# Interface mutations in a minibinder against a bacterial SRPBCC family protein

The starting design is a 94-residue minibinder that rests its second and third helices, and the loop between them, against a bacterial SRPBCC family protein. All structures and binding effects described here are computed, not measured.

Target: MGPCYQRDRGGRAMSEVKVSETVAAPAAKVWDVLGDFGGVMKWGGPMMQSCTLEGEGVGAVRRIGLAGALEIAERCEAYDAAKRSLSYTIIGKSPIPIRDYHSTLTVTETGASECRVDWNGRFEPEGVGEEQAQNMVRGIYTGGVAGVRKLLGV

Starting design: MRTKEEKDKALIKILKKIYSLATPEEKQFIHRFGLGPDLDDEDFDPDFLAPFPINLQRALFERAYKHFSSPEAKELAKEALEIIDEYEESVKKQ

Co-folded model of the target and the binder:
């Protein structure tokens, strides 16, 4: 029996953000954009300068270059094309003040030319207050949906 | 010469003014900087800027200077960039 310490005893409580937004486009078209794990440059905000993808499906890693010579690496942890859902986590060092970040997005059809994007994250704030970290993550998700709308002309 | 706290407060004040002048799309840019607060104007907290690396703060104001529609917002962004430059220069000389 090794002397393994559980990390939760010294960690901060997990914080959560849930975003739910309607998009005036068919679910299949929105999923073609968001379900392409390496395709963040199609909808990502103006601070995203590059993205490379290593692998495909579960276990794939996208490396996103940001303004200021910063980088985020994210690994796909779950992928279900039938449900139009995927999950991912940040791996390695994060340039933003959160850790243990896990996110799931799902695109649900609500009509022939309408869908709902549900984007949920769990994380621990690091060096900032919980509300500040939650607002930051919420902005990432609402900004991502805005980017999809802009790409699709809706 | 500004201390870090004085620099942070000045930049936060400038960002608040830029945000109030921003179009809805420009407000989305600030939020979509990947790092912003809730989309509601009432919930916007310009203090979100302070924990970010200085290079990301500079990139925000550079984009506002180059691409925002309000001439007043562009002048404020230029002022923010000058504050960042002056601060970084003062830190190098310590």
């Amino acid at each position: 029996m090794g002397p393994c310490y559980q990390r939760d005893r010294g960690g901060r409580a997990m914080s959560e953000v849930k975003v739910s937004e309607t998009v005036a486009a068919p679910a299949a078209k929105v999923w073609d954009v968001l379900g392409d794990f390496g395709g963040v440059m199609k909808w990502g905000g103006p601070m995203m300068q590059s993205c490379t993808l290593e692998g495909e499906g579960v276990g794939a890693v996208r490396r996103i270059g940001l303004a200021g010579a910063l980088e985020i690496a994210e690994r796909c942890e779950a992928y279900d094309a039938a449900k139009r859902s995927l999950s991912y986590t940040i791996i390695g060092k994060s340039p933003i003040p959160i850790r243990d970040y896990h996110s799931t997005l799902t695109v649900t059809e609500t009509g022939a030319s309408e869908c709902r994007v549900d984007w949920n994250g769990r994380f621990e704030p690091e060096g900032v207050g919980e509300e500040q970290a939650q607002n930051m993550v919420r902005g990432i998700y609402t900004g991502g949906v805005a980017g999809v709308r802009k790409l699709l002309g809706v | 010469m500004r201390t870090k706290e004085e620099k942070d407060k000045a930049l936060i004040k400038i960002l608040k003014k830029i945000y109030s002048l921003a179009t809805p799309e420009e407000k989305q840019f600030i939020h979509r900087f990947g790092l912003g607060p809730d989309l509601d104007d009432e919930d916007f907290d310009p203090d979100f800027l302070a924990p970010f690396p200085i290079n990301l703060q500079r990139a925000l104001f550079e984009r506002a200077y180059k691409h925002f529609s309000s001439p007043e917002a562009k002048e404020l962004a230029k002022e923010a960039l000058e504050i960042i430059d002056e601060y970084e220069e003062s830190v190098k000389k310590q």

From binder helix 2, Phe29 and Phe33 cover target loop residues Pro46 and Met47, while Arg32 hydrogen-bonds to the target backbone at Trp43, Gly44 and Gly143. The binder loop sets Pro51, Phe52 and Pro53 against target Val128, Met136 and Leu70, respectively. On helix 3, Asn55 meets target Gly68, Leu56 nestles among target Met47, Ala67 and Leu70, and Arg63 hydrogen-bonds to the backbone of target Pro46.

Each candidate is a mutant of the template, the best binder so far, and is judged against it.

## Leu56Tyr

Leu56Tyr leaves predicted binding about the same, so the starting design remains the template. The ring keeps target Met47 and Leu70 and trades Ala67 for Ile96, while binder Arg32 loses its bond to target Gly143. This hydrophobic patch seems to accept extra bulk without rewarding it.

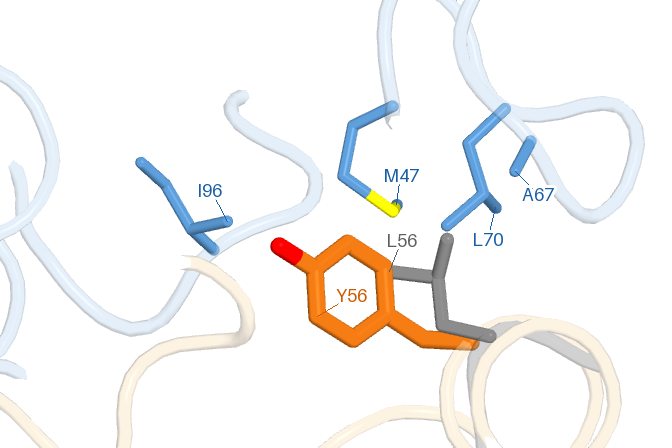
Leu56Tyr, with the old side chain gray, the new one orange, and target Met47, Ala67, Leu70 and Ile96 blue. Each close-up shows one of several predicted models, with close polar atoms joined by dashes; the text goes by what most predictions agree on, which may be fewer bonds.

## Pro53Val

Pro53Val is predicted to bind worse. Proline leans on target Leu70, whereas the valine variant cannot be placed reliably. Both are small and nonpolar, so what is missing may be proline's restraint on the loop backbone.

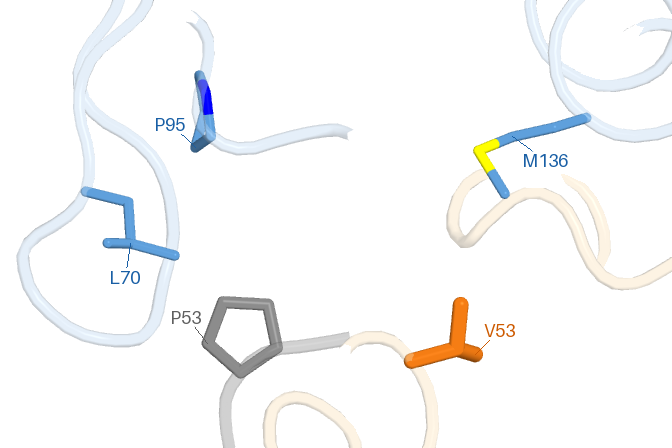
Pro53Val overlaid on the template's pose, near target Leu70, Pro95 and Met136.

## Pro51Gln

Pro51Gln gives a predicted loss. A flexible polar side chain replaces the ring lying against target Val128, and the docking becomes uncertain. Glutamine is plausibly a poor partner for that nonpolar spot.

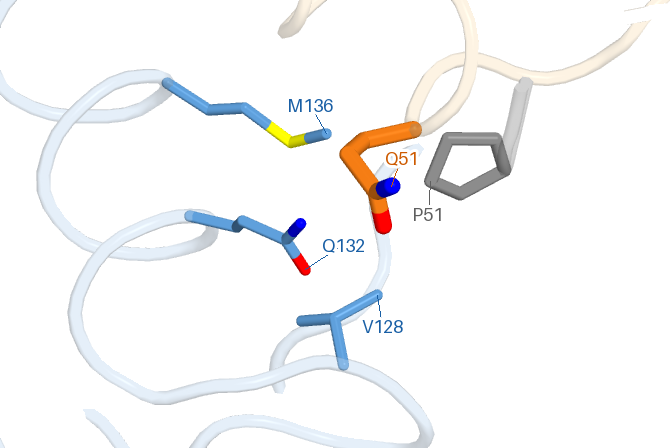
Pro51Gln beside target Val128, Gln132 and Met136.

## Glu25Gly+Phe29Arg+Gly36Glu+Asp38Tyr

Together, Glu25Gly+Phe29Arg+Gly36Glu+Asp38Tyr are predicted to bind worse. In the template, Phe29 covers target Pro46, Gly36 grazes target Asn135 and Gly139, and the other two make no lasting contact. The candidate has no dependable pose. Losing the aromatic ring or loosening helix 2 with glycine could be responsible, but the effects cannot be separated.

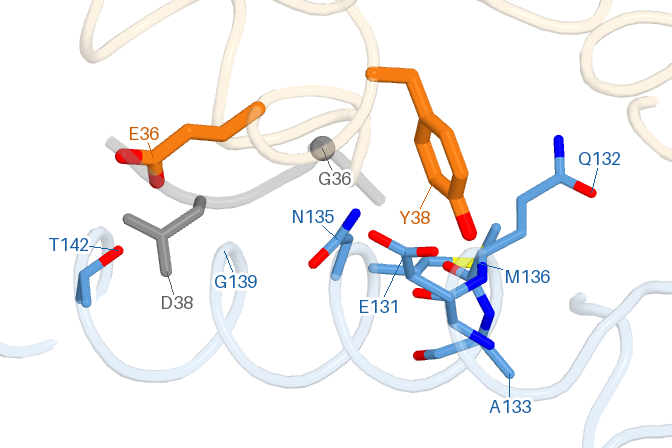
Asp38Tyr and Gly36Glu overlaid on the template's pose, near target Gln132, Asn135 and Gly139.

## Arg32Asn+Leu35Gln+Leu39Pro+Glu42Pro

A predicted loss follows Arg32Asn+Leu35Gln+Leu39Pro+Glu42Pro, and the binding mode is unresolved. Asparagine is probably too short for arginine's bonds to the target backbone. Leu35 only skims target Met136 and Ile140, and the prolines replace residues with no stable contact, though they could distort the loop.

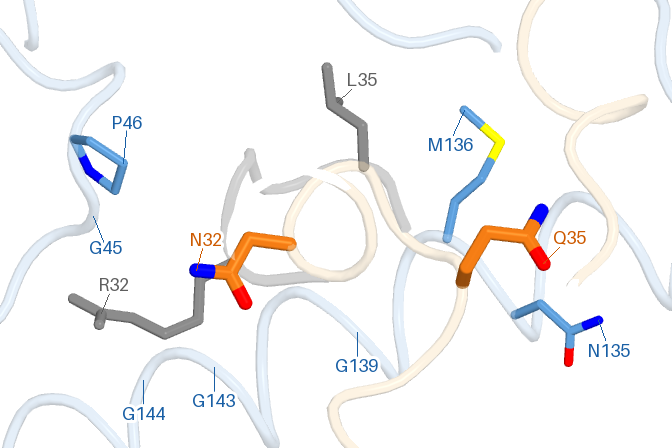
Arg32Asn and Leu35Gln with target Pro46, Met136, Gly139 and Gly143.

## Asn55Tyr

With Asn55Tyr, the design is predicted to bind worse. Asparagine sits against target Gly68, and no convincing arrangement emerges with tyrosine. Contact with glycine means a close approach to backbone, which may leave little room for a ring.

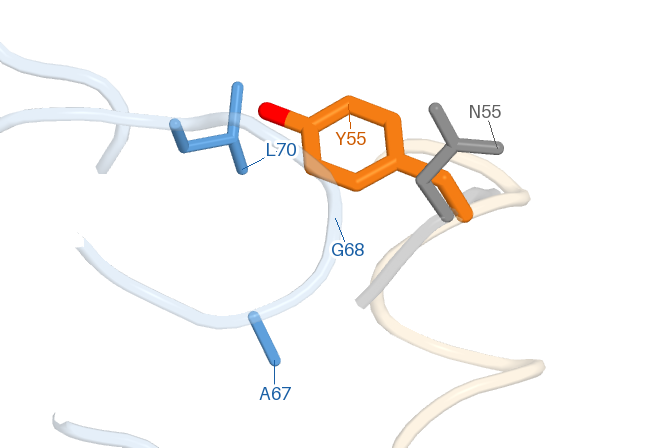
Asn55Tyr overlaid on the template's pose, by target Ala67, Gly68 and Leu70.

## Phe33Tyr

Phe33Tyr comes out as a predicted loss. It adds only a hydroxyl to the ring touching target Met47, yet the binder's placement becomes unreliable. Burying that polar group without a partner could be the cost.

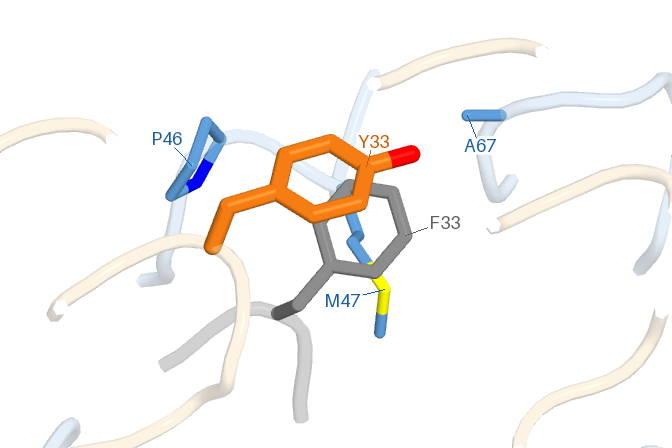
Phe33Tyr beside target Pro46, Met47 and Ala67.

## Pro53Ile

Pro53Ile is predicted to bind worse. As with valine, replacing the proline next to target Leu70 leaves the complex poorly defined. More hydrophobic surface does not compensate, again suggesting that backbone shape matters here.

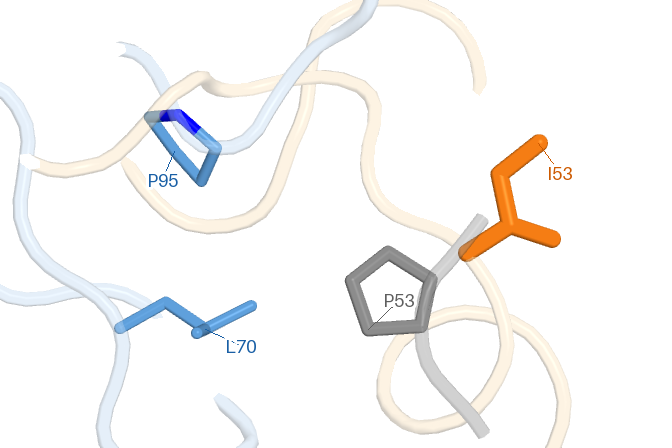
Pro53Ile overlaid on the template's pose, near target Leu70 and Pro95.

## Gly36Glu

Gly36Glu alone brings a large predicted gain and becomes the template. Glycine grazes target Asn135 and Gly139; glutamate just reaches Asn135 and Arg138. The opposite charges may attract, but such light contact hardly explains the gain.

The binder also shifts. Its Gln28 now lies against target Thr142, hydrogen-bonding to it and to the Gly139 backbone. Binder Arg32 gives up its bond to target Gly143, while Phe33 and Leu56 leave target Met47 and Ala67, respectively. Replacing a flexible glycine may favor this new seating, a benefit apparently masked in the earlier combination.

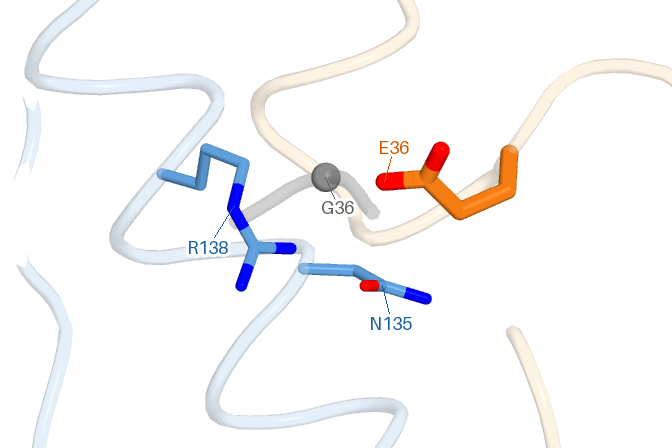
Gly36Glu near target Asn135 and Arg138, with the old binder overlaid on the new pose.

## Glu25Trp+Arg32Phe+Phe48Arg+Ala59Gly

Glu25Trp+Arg32Phe+Phe48Arg+Ala59Gly is predicted to bind worse than the new template. Trp25 exchanges a salt bridge with target Lys150 for contact with Pro46 and Gly147. Phe32 reaches target Met47, Leu66 and Ile96 but forfeits the backbone bond to Gly44. Arg48 adds a hydrogen bond to target Gln132, Gly59 withdraws from target Met47, and binder Gln28 loses its hydrogen bonds. The new contacts apparently do not repay those surrendered.

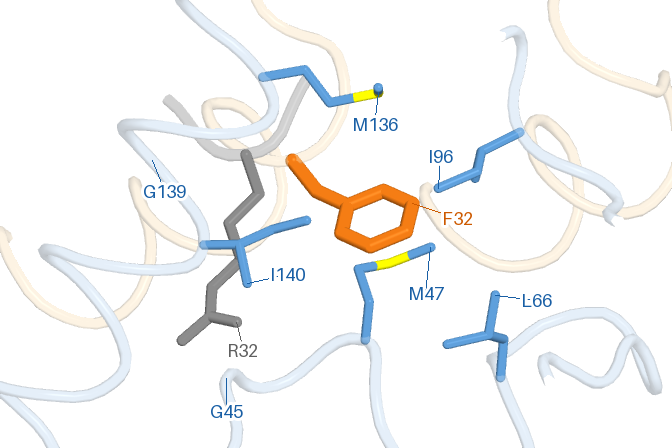
Arg32Phe among target Met47, Leu66, Ile96 and Ile140.

## Ala59Gly

By itself, Ala59Gly causes a large predicted loss. Alanine's methyl rests on target Met47, whereas glycine only brushes Met47 and Ala67, and a backbone hydrogen bond between binder Phe33 and target Gln132 disappears. Poorer packing and a more flexible helix 3 may both contribute in this template.

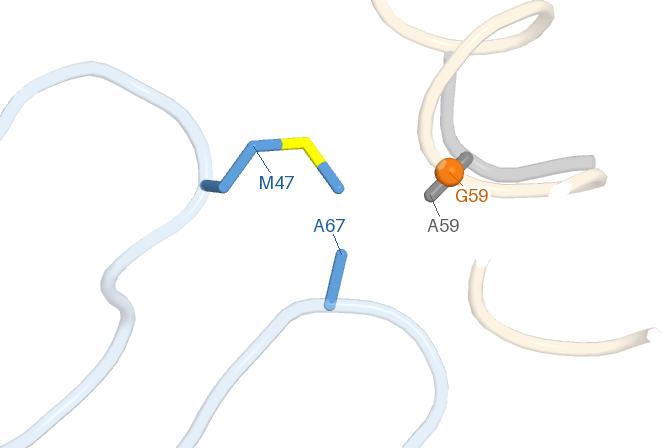
Ala59Gly opposite target Met47 and Ala67.

## Phe48Leu+Phe52Leu+Ala59Gly+Arg63Val

Phe48Leu+Phe52Leu+Ala59Gly+Arg63Val is predicted to bind better, and all four mutations enter the template. Leu48 preserves the packing and backbone hydrogen bond with target Gln132. Leu52 keeps target Met136 but releases Pro97, and Val63 covers target Met47 as well as Pro46.

The binder reseats, losing Gln28's bonds while bringing Arg32, Phe33 and Pro53 against target Gly139, Met47 and Pro97, respectively. Ala59Gly is costly alone, so context matters: Val63 and Phe33 may supply the missing cover for target Met47, though no single mutation can be credited.

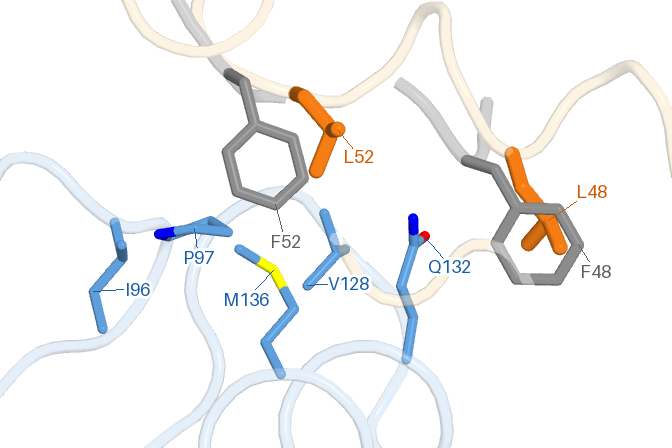
Phe52Leu and Phe48Leu with target Pro97, Val128, Gln132 and Met136.

## Phe33Ala

Phe33Ala makes little predicted difference and is not kept. Alanine abandons target Met47 and scarcely reaches Met136, and binder Leu48 loses its packing against target Gln132. A new hydrogen bond from binder Arg32 to target Thr142 may compensate. The ring seems dispensable in this template.

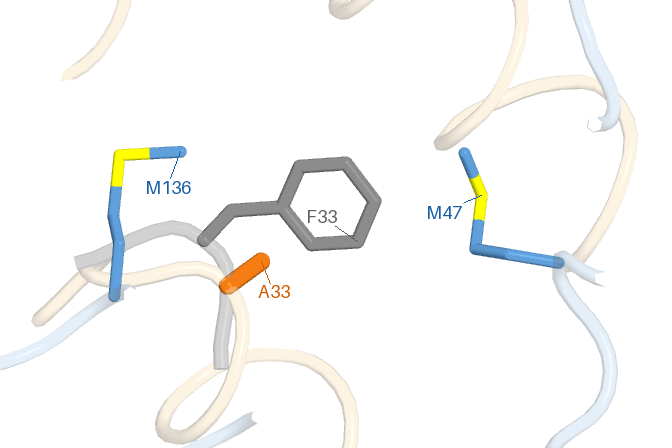
Phe33Ala near target Met47 and Met136.

## Glu25Gln+Leu35Gly+Pro53Ala+Arg58Lys

For Glu25Gln+Leu35Gly+Pro53Ala+Arg58Lys, the result is a predicted loss. Neutral Gln25 drops the salt bridge to target Lys150, Ala53 leaves target Pro97, and Lys58 loosens contact with target Gly68. Position 35 stays peripheral. Binder His67 gains target Pro46, but Phe33 and Leu48 lose packing, so several small costs may accumulate.

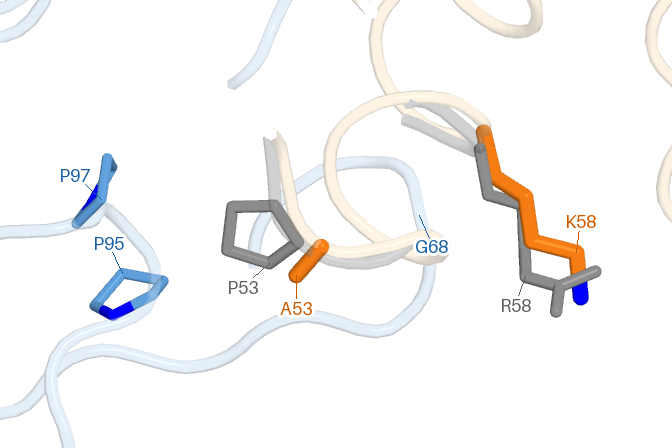
Arg58Lys and Pro53Ala with target Gly68, Pro95 and Pro97.

## Phe29Val+Arg32Asn+Leu56Val+Lys66Tyr

Phe29Val+Arg32Asn+Leu56Val+Lys66Tyr is predicted to bind far worse. The shortened side chains at 29, 32 and 56 lose target Met47, Gly143 and Ile96, respectively, and Tyr66 lacks lysine's faint contact with target Gln49. The binder moves and Leu48 detaches from target Gln132, consistent with an underfilled interface.

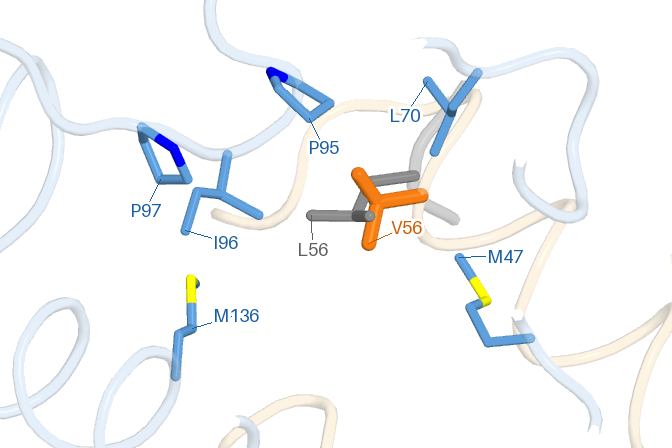
Leu56Val among target Met47, Leu70 and Ile96.

## Glu25Asp+Arg32Gln+Leu52Phe+Arg58Trp

Glu25Asp+Arg32Gln+Leu52Phe+Arg58Trp yields a predicted loss. Asp25, Phe52 and Trp58 retain their target partners, Lys150, Met136 and Gly68. Gln32 loses target Gly143 and Leu48 its packing with target Gln132, yet binder Asn55 and Glu62 gain hydrogen bonds. These mixed changes do not clearly explain the result.

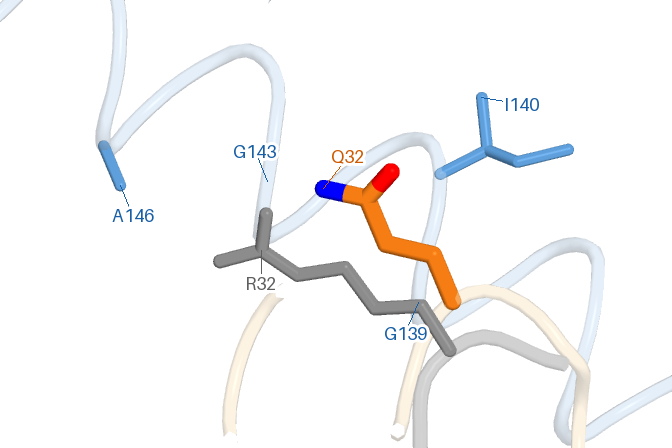
Arg32Gln beside target Gly139, Ile140 and Gly143.

## Leu60Val

The Leu60Val candidate is predicted to bind much worse. Either side chain only grazes target Met47, but binder Leu48 loses both its packing and its backbone bond with target Gln132, which binder Pro51 now touches. The effect is probably indirect, with beta-branched valine disturbing helix 3 or the binder's core.

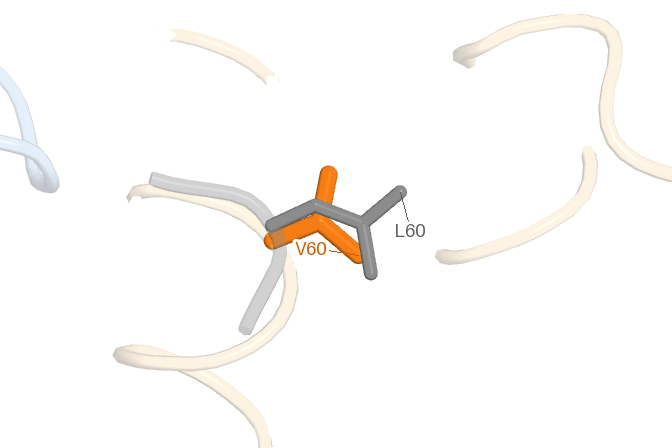
Leu60Val, with no target residue close enough to show.

## Gly59Tyr

Gly59Tyr produces a large predicted loss. Tyrosine engages target Met47, Ala67 and Leu70 where glycine makes only glancing contact. However, binder Phe29, Phe33 and Leu56 lose target Pro46, Met47 and Leu70, respectively, suggesting that the ring wedges the surfaces apart.

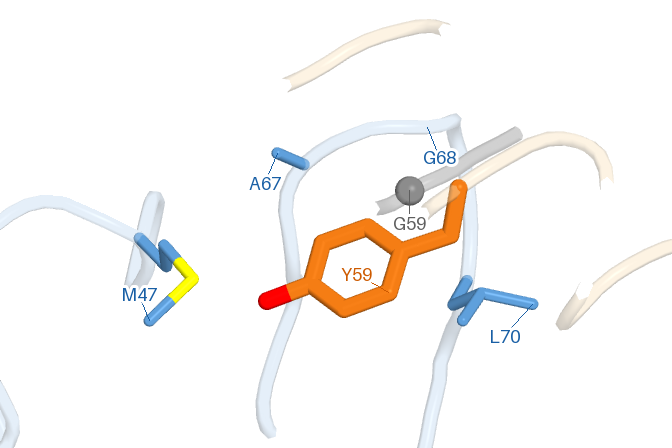
Gly59Tyr against target Met47, Ala67, Gly68 and Leu70.

## Gly36Glu+Phe48Leu+Phe52Leu+Ala59Gly+Arg63Val

The best design in the series carries these five mutations and is predicted to bind far better than the start, with a confidently modelled interface.

Final design: MRTKEEKDKALIKILKKIYSLATPEEKQFIHRFGLEPDLDDEDFDPDLLAPLPINLQRGLFEVAYKHFSSPEAKELAKEALEIIDEYEESVKKQ

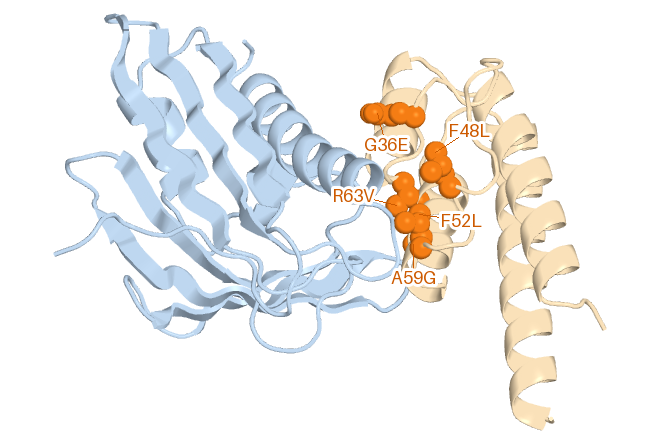
The final complex, with the target pale blue, the binder pale orange and the mutated side chains as orange spheres.

The predictions favor a closely fitted nonpolar center: binder Phe29 and Val63 over target Pro46 and Met47, Leu56 against target Leu70 and Ile96, Leu52 on target Met136, and Pro53 on target Pro97. Around it, they favor an acid at binder position 25 for target Lys150, arginine at 32 along target Gly139 and Gly143, and Leu48 holding target Gln132. Glutamate at 36, beside target Asn135, has the clearest individual support; many other preferences rest on grouped mutations.

The changes to avoid, by these predictions, are replacing the binder's prolines at 51 and 53, putting tyrosine at 33, 55 or 59, and shortening Leu60 to valine. Glycine at 59 is favored only in company with the mutations at 48, 52 and 63.